Single swaps in a minibinder against a nitrile hydratase beta subunit domain-containing protein

The binder covered a surface of beta strands and neighbouring loops on its target, a nitrile hydratase beta subunit domain-containing protein, together with a tryptophan on a nearby helix. All structures and binding outcomes described here were predicted by computation, and none was measured in an experiment.

Target sequence: MSFAPGDAIVTSTANPSGHNRLPRYLRGKPGVVIARRGAFPLADLRARGEQPSPEMLYTVRFDARELWGRDAEPNATVQADLWESYLVAR

Starting binder, 67 residues: QLVLPVRLERRGDDKPAVIVERDAKNPDIFSIAERHGDKYNVKKYDGKDAKDRIRELFGTKAAEILD

Structure prediction before any mutation:
Amino acid sequence: MSFAPGDAIVTSTANPSGHNRLPRYLRGKPGVVIARRGAFPLADLRARGEQPSPEMLYTVRFDARELWGRDAEPNATVQADLWESYLVAR
Amino acid sequence: QLVLPVRLERRGDDKPAVIVERDAKNPDIFSIAERHGDKYNVKKYDGKDAKDRIRELFGTKAAEILD
């Protein structure tokens, strides 16, 4: 389950048993991986004082129209750094 | 509350026409870079001013989701 720049993904709609920091507007949305950042501990677990195993972090680009519809500026995009477990191959 | 890094862009021909990023140290501050010719005019905004400028550039929904 690794991704590369150019890969199409859909973000998870599941909320795993722990908390994650995937904002609601980014859940279940199609996007494209644009970079691999390296392995980092999940920020939510670290904020709670836990020491989780690192997980690969990706920069994903989303078209704004896919996020909040046809009222979005046509050429607007959102980029977010998301852990591998947030992503599903499309 | 933890917030994932978020970057808004408006596409341009060879590089973005507008780039919005949250400040790495202060989550209430945003840097907005607007292309003017070969250079970017970069300004920092906070609080309501940031939301107002993002609303002008990207619309109401964009301004609402960055909180």

In the starting model, the binder's first strand ran alongside a target strand, with binder Arg7 and Glu9 making backbone hydrogen bonds to target Gln79 and Thr77, respectively. In the flanking loops, binder Leu4 rested on target Trp83 and binder Arg10 formed a salt bridge with target Glu73. Lys61, Ala62 and Ile65, on the binder's second helix, gathered around target Trp68. Each candidate carried one swap in the binder and was compared with the working design, meaning the best one up to that point.

1. For R11P, predicted binding to the target was much higher. In the loop after the first strand, binder Arg11 had made a salt bridge with target Asp63 and a backbone hydrogen bond with target Asn75, but it had also sat near the positive charge of target Arg61. Proline kept only the packing against Asn75. The pose shifted, and binder Arg7 gained a salt bridge to target Asp81 and a hydrogen bond to target Gln79, while binder Glu9 gained one to target Thr77. Removing the repulsion and stiffening the loop may have let the strand settle better. The swap was carried forward.

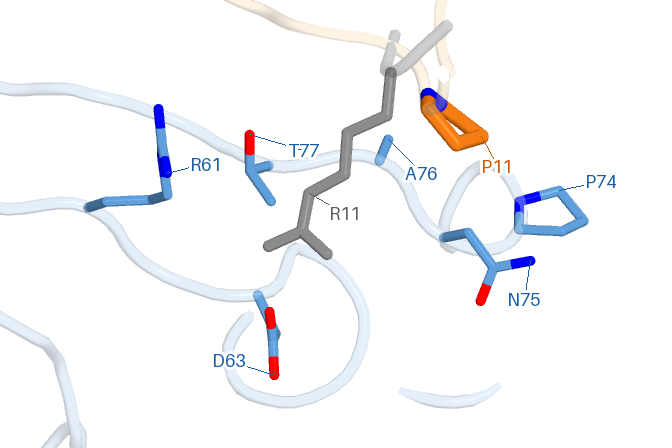
R11P is shown with the old side chain in gray, the new one in orange, and target residues including Arg61, Asp63 and Asn75 in blue. These views use one predicted model apiece and draw its polar contacts as dashes; the discussion ignores those that don't recur across predictions.

2. The F58R candidate underperformed the working design by a wide margin in the prediction. Phe58, on the binder's first helix, had lain against target Glu73 and Ala76. With arginine there, the binder could not be placed reliably, so no new contacts could be read. A flexible, charged side chain was probably a poor substitute for the aromatic ring, despite the nearby glutamate. Phe58 was retained.

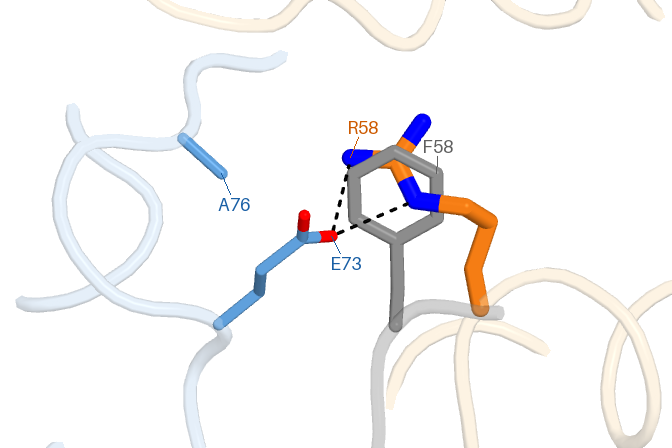
F58R is shown with target Glu73 and Ala76.

3. P5M was flagged for a large loss of predicted affinity. Binder Pro5, in the loop leading into the first strand, had only grazed target Gln79, Ala80 and Asp81, and methionine did the same. Elsewhere, binder Leu4 lost contact with target Asp81, and binder Lys61 lost its backbone hydrogen bond to target Trp68. Proline restricts the backbone, so its value may have lain in positioning its neighbours. The swap was set aside.

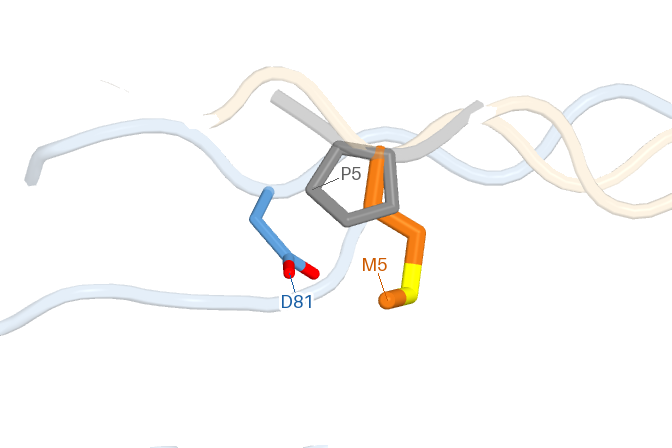
P5M is shown beside target Asp81.

4. For Q1G, the computed change in binding was an increase. Gln1, at the binder's amino terminus, had no lasting contact with the target, and glycine merely brushed target Pro23. So light a touch did not explain the gain. Gly1 joined Pro11 in the working design.

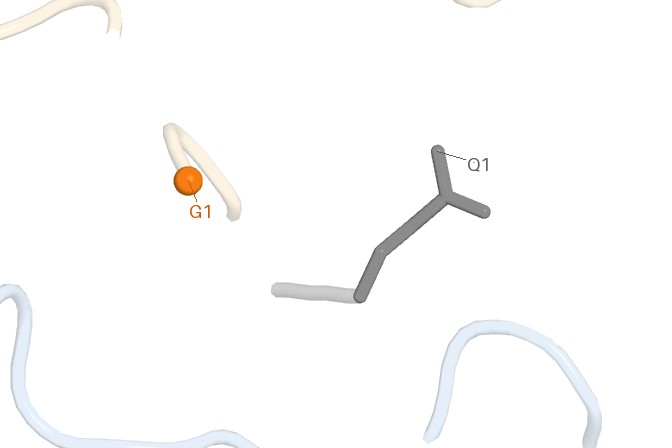
Q1G is shown with the old binder laid onto the new pose and no target residue near enough to draw.

5. The next candidate carried A62V, which greatly worsened modelled binding. Both alanine and valine at this site on the binder's second helix sat against target Trp68. With valine, however, target Glu73 lost its salt bridge with binder Arg10 and its packing with binder Phe58, and binder Arg7 lost a hydrogen bond to target Gln79. The branched side chain may have been too bulky for the space beside the tryptophan, disturbing other parts of the interface. Ala62 stayed.

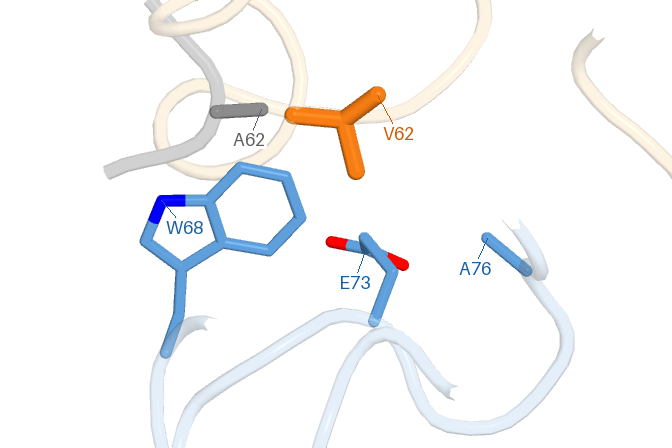
A62V is shown with target Trp68, Glu73 and Ala76.

6. Given V6Q, predicted binding dropped sharply. Val6, in the binder's first strand, had made only glancing contact with target Tyr25, Val78 and Gln79. Glutamine packed against Tyr25 and hydrogen bonded to it, and binder Lys61 gained a salt bridge with target Asp71. However, binder Glu9 lost its salt bridge to target Arg61 and its packing against target Gln79. The new polar contacts apparently did not make up for losing a compact, beta-branched residue well suited to a strand. Val6 was kept.

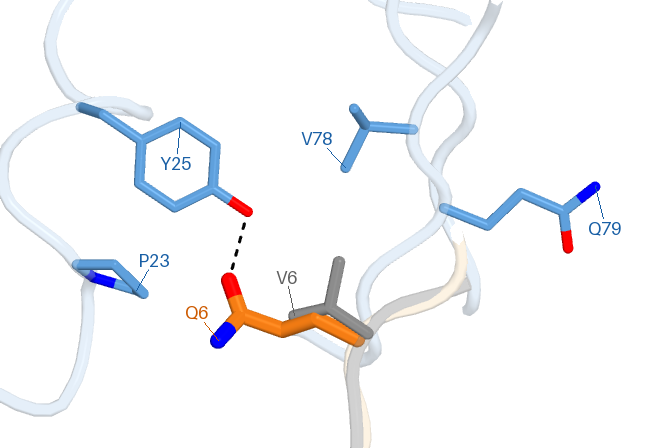
V6Q is shown with target Pro23, Tyr25, Val78 and Gln79.

7. For E9D, computed binding to the target was lower. From the first strand, binder Glu9 had reached target Arg61 for a salt bridge and lain across target Thr77 and Gln79. Aspartate, one methylene shorter, kept the hydrogen bonds but lost both the bridge and the packing. Binder Leu4 also came away from target Asp81 and Trp83, although binder Val3 picked up target Pro23 and Leu82. Since the charge was unchanged, the shorter reach was the likelier cause, and the swap was not adopted.

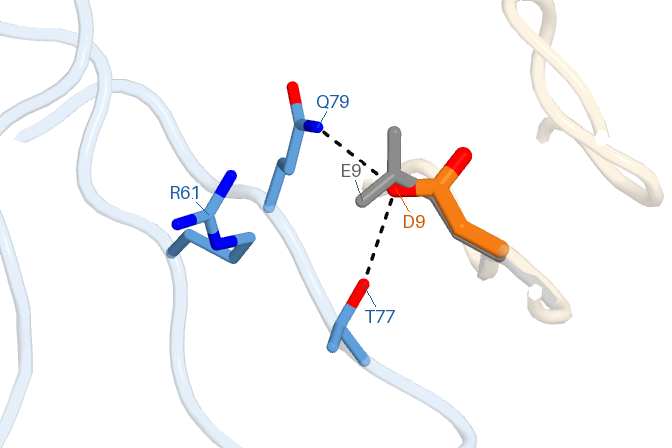
E9D is shown with target Arg61, Thr77 and Gln79.

8. The L4K candidate roughly matched the working design in predicted binding. In the binder's opening loop, Leu4 had contacted target Leu57, Asp81 and Trp83, and lysine kept the last two. The hydrocarbon stretch of lysine could plausibly stand in for leucine against the tryptophan ring, with its charge tolerated near the aspartate. As the swap offered no clear advantage, Leu4 remained.

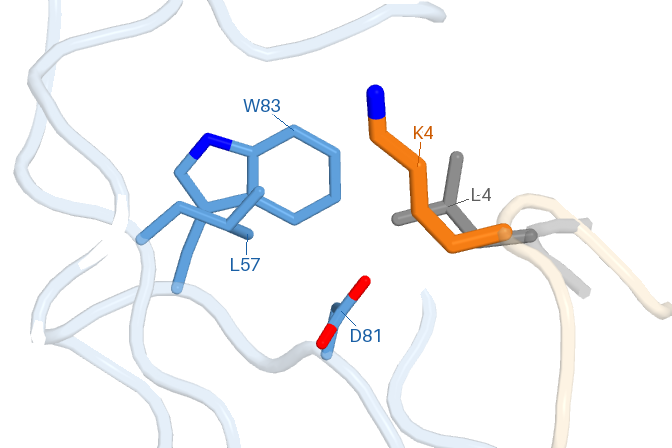
L4K is shown with target Leu57, Asp81 and Trp83.

9. E9F was flagged for a gain in predicted affinity. Phenylalanine gave up the glutamate's salt bridge to target Arg61 and its side-chain hydrogen bonds to target Thr77 and Gln79. It kept the backbone pairing with Thr77 and the packing against both strand residues. Binder Pro11 gained contact with target Glu73 and Ala76 as binder Phe58 left them, and binder Arg7 lost a hydrogen bond to target Gln79. Covering this face of the strand seemed to matter more than making polar bonds to it, consistent with the aspartate result. Phe9 entered the working design.

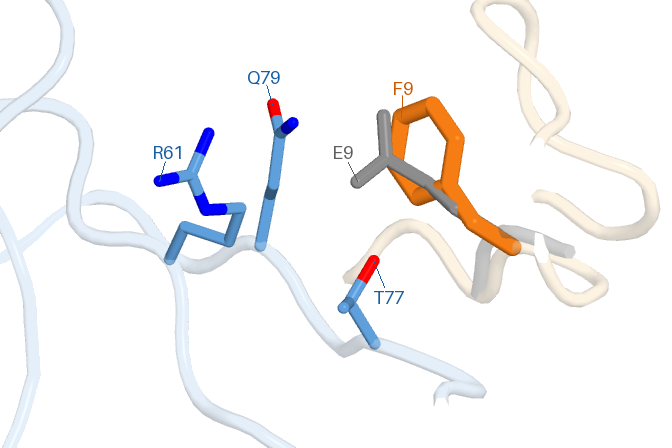
E9F is shown with target Arg61, Thr77 and Gln79.

10. For L66F, the computed change in binding was essentially nil. Neither leucine nor phenylalanine at this position on the binder's second helix held a contact with the target, which probably accounted for the tolerance. Binder Arg7 stopped packing against target Gln79, at no evident cost. Leu66 was left in place.

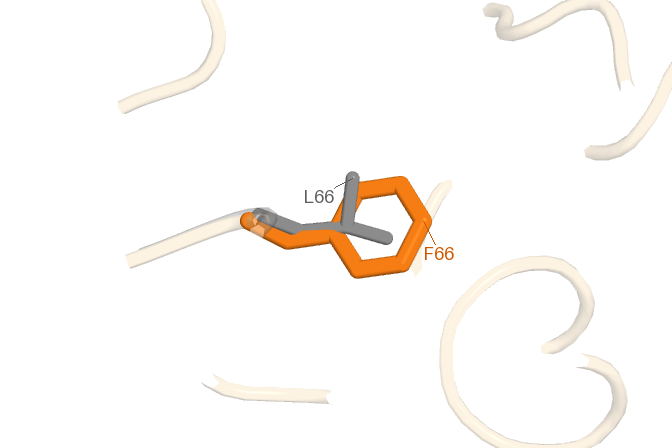
L66F is shown with no target residue near enough to draw.

11. The next swap was F9A, which worsened modelled binding. Alanine preserved the backbone hydrogen bond to target Thr77 but was too small to cover Thr77 and Gln79. Target Glu73 and Ala76 passed from binder Pro11 back to binder Phe58, binder Glu64 gained contact with target Tyr25, and binder Thr60 lost its backbone hydrogen bond to target Asp71. As with aspartate, the result suggested that position 9 needed enough side chain to lie across the target strand. Phe9 was retained.

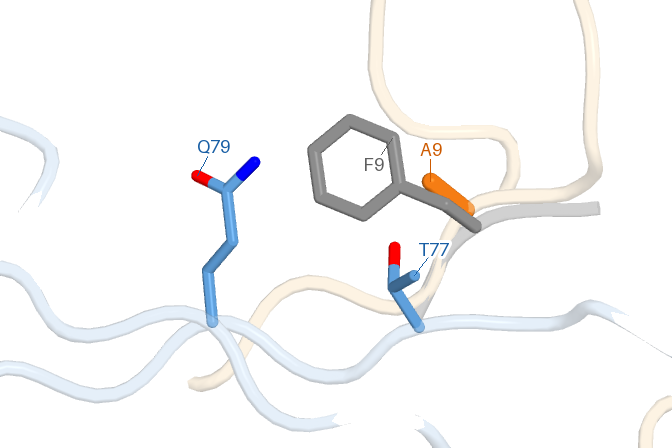
F9A is shown with target Thr77 and Gln79.

12. Given P5T, predicted binding fell steeply. Binder Pro5 had lightly touched target Gln79, and threonine added only faint contact with target Ala80 and Asp81. Binder Val3 gained target Pro23, but binder Leu4 lost target Leu57 and Asp81, and binder Arg7 no longer packed against target Gln79. Two chemically different replacements had now loosened Leu4, supporting the inference that proline shaped this loop. Pro5 stayed.

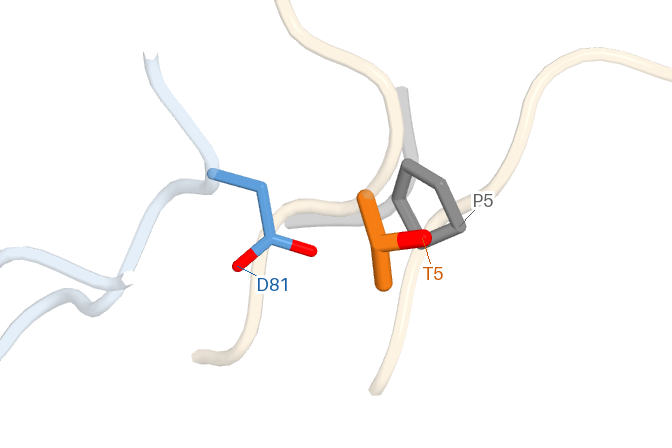
P5T is shown beside target Asp81.

13. For L8F, expected binding to the target was much lower. Leu8, in the binder's first strand, had rested on target Val78. Phenylalanine kept that contact and also reached target Trp68. Meanwhile the binder's second helix lost backbone hydrogen bonds, from its Thr60 to target Asp71 and from its Lys61 to target Trp68 and Asp71. The larger ring may have intruded where the helix met the tryptophan. The swap was not carried forward.

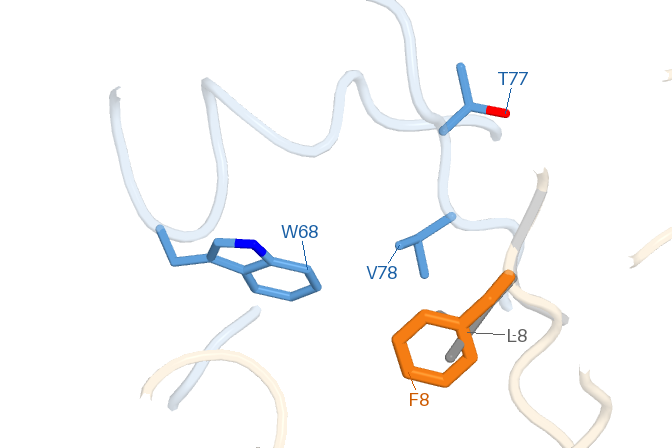
L8F is shown with target Trp68, Thr77 and Val78.

14. The R7L candidate stood about level with the working design in the prediction. In the first strand, binder Arg7 had packed against target Gln79 and formed a salt bridge with target Asp81. Leucine lost both but kept the backbone hydrogen bond to Gln79. This position therefore appeared to contribute mainly through strand pairing, and salt bridges open to water often add little net stability. Arg7 remained.

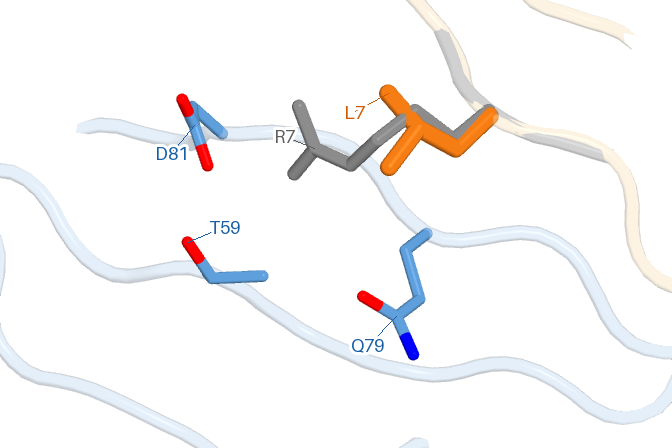
R7L is shown with target Thr59, Gln79 and Asp81.

15. I65R was flagged for a large loss of computed affinity. On the second helix, binder Ile65 had lain against two aromatic target residues, Tyr25 and Trp68. Arginine kept only Trp68, and the pose shifted. Binder Leu8 moved from target Val78 to Trp68, and backbone hydrogen bonds from binder Thr60 to target Asp71 and from binder Lys61 to target Trp68 disappeared. The aromatic patch seemed to suit a compact nonpolar residue better than a long, charged one. Ile65 was kept.

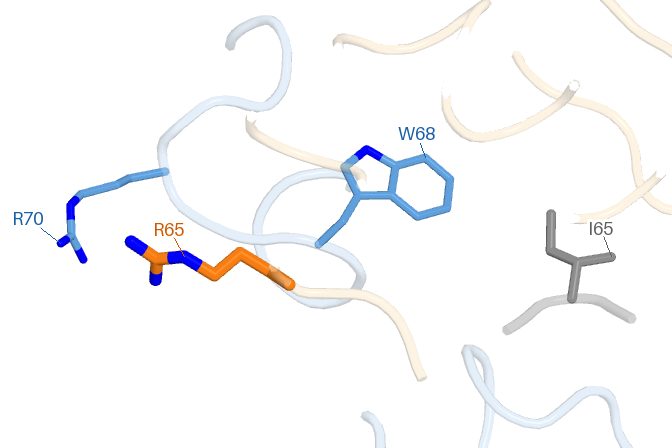
I65R is shown with target Trp68 and Arg70, the old binder laid onto the new pose.

16. For V6L, the predicted change in binding was a large decrease. Where binder Val6 had skimmed target Tyr25, Val78 and Gln79, leucine skimmed target Leu26, Gln79 and Ala80. Binder Leu4 lost target Leu57, binder Leu8 lost target Val78, and binder Thr60 lost its backbone hydrogen bond to target Asp71. Because polar glutamine and nonpolar leucine both fared poorly, valine's small size and beta branching probably mattered more than hydrophobicity alone. The swap was set aside.

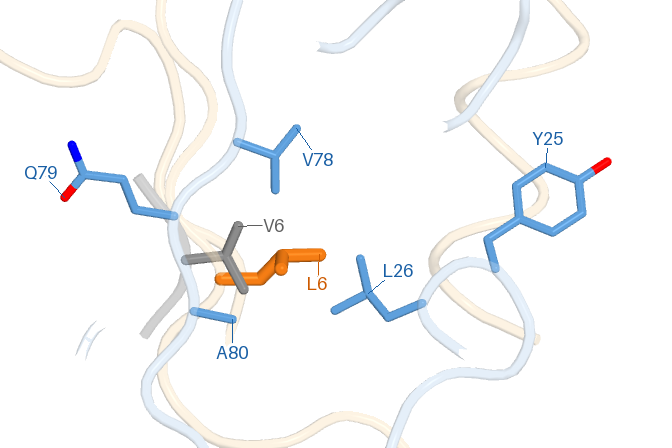
V6L is shown with target Tyr25, Leu26, Val78, Gln79 and Ala80.

The best design overall combined Q1G, E9F and R11P. It was predicted to bind far better than the starting binder, and its interface was modelled with confidence.

Final binder: GLVLPVRLFRPGDDKPAVIVERDAKNPDIFSIAERHGDKYNVKKYDGKDAKDRIRELFGTKAAEILD

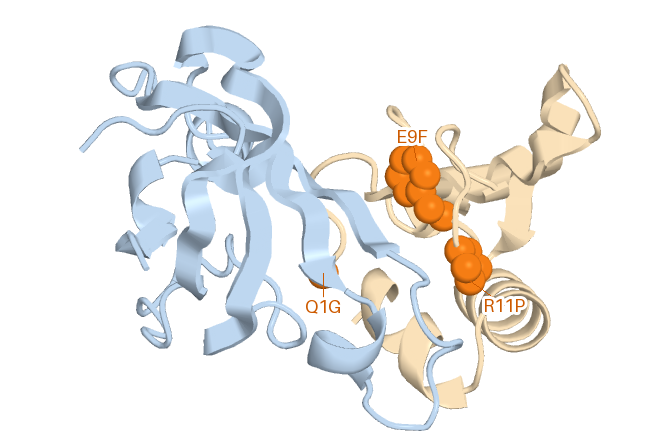
The whole final complex is shown with the target in pale blue, the binder in pale orange, and the side chains that differ from the start as orange spheres.

The predictions favored a binder that held two parts of the target together. The first was the target strand from Thr77 to Gln79, paired through the backbone of binder positions 7 and 9. Position 9 did best with a broad aromatic side chain and position 8 with leucine against target Val78, while position 7 accepted arginine or leucine. Just beyond the strand, binder Arg10 paired with target Glu73, and proline at binder position 11 was much preferred to an arginine near target Arg61. The second part centred on target Trp68 and Asp71, where binder Thr60, Lys61 and Glu64 supplied hydrogen bonds. There the models favored a small alanine at binder position 62 and a nonpolar isoleucine at 65, spanning target Tyr25 and Trp68.

The predictions also favored binder Gly1, Pro5 and Val6 despite their sparse contacts, whereas position 4 tolerated lysine and position 66 phenylalanine. They argued against arginine at binder positions 11, 58 and 65, extra bulk at 6, 8 and 62, short side chains at 9, and replacement of Pro5. A new local contact was generally not worth having when it loosened the strand or the helix elsewhere.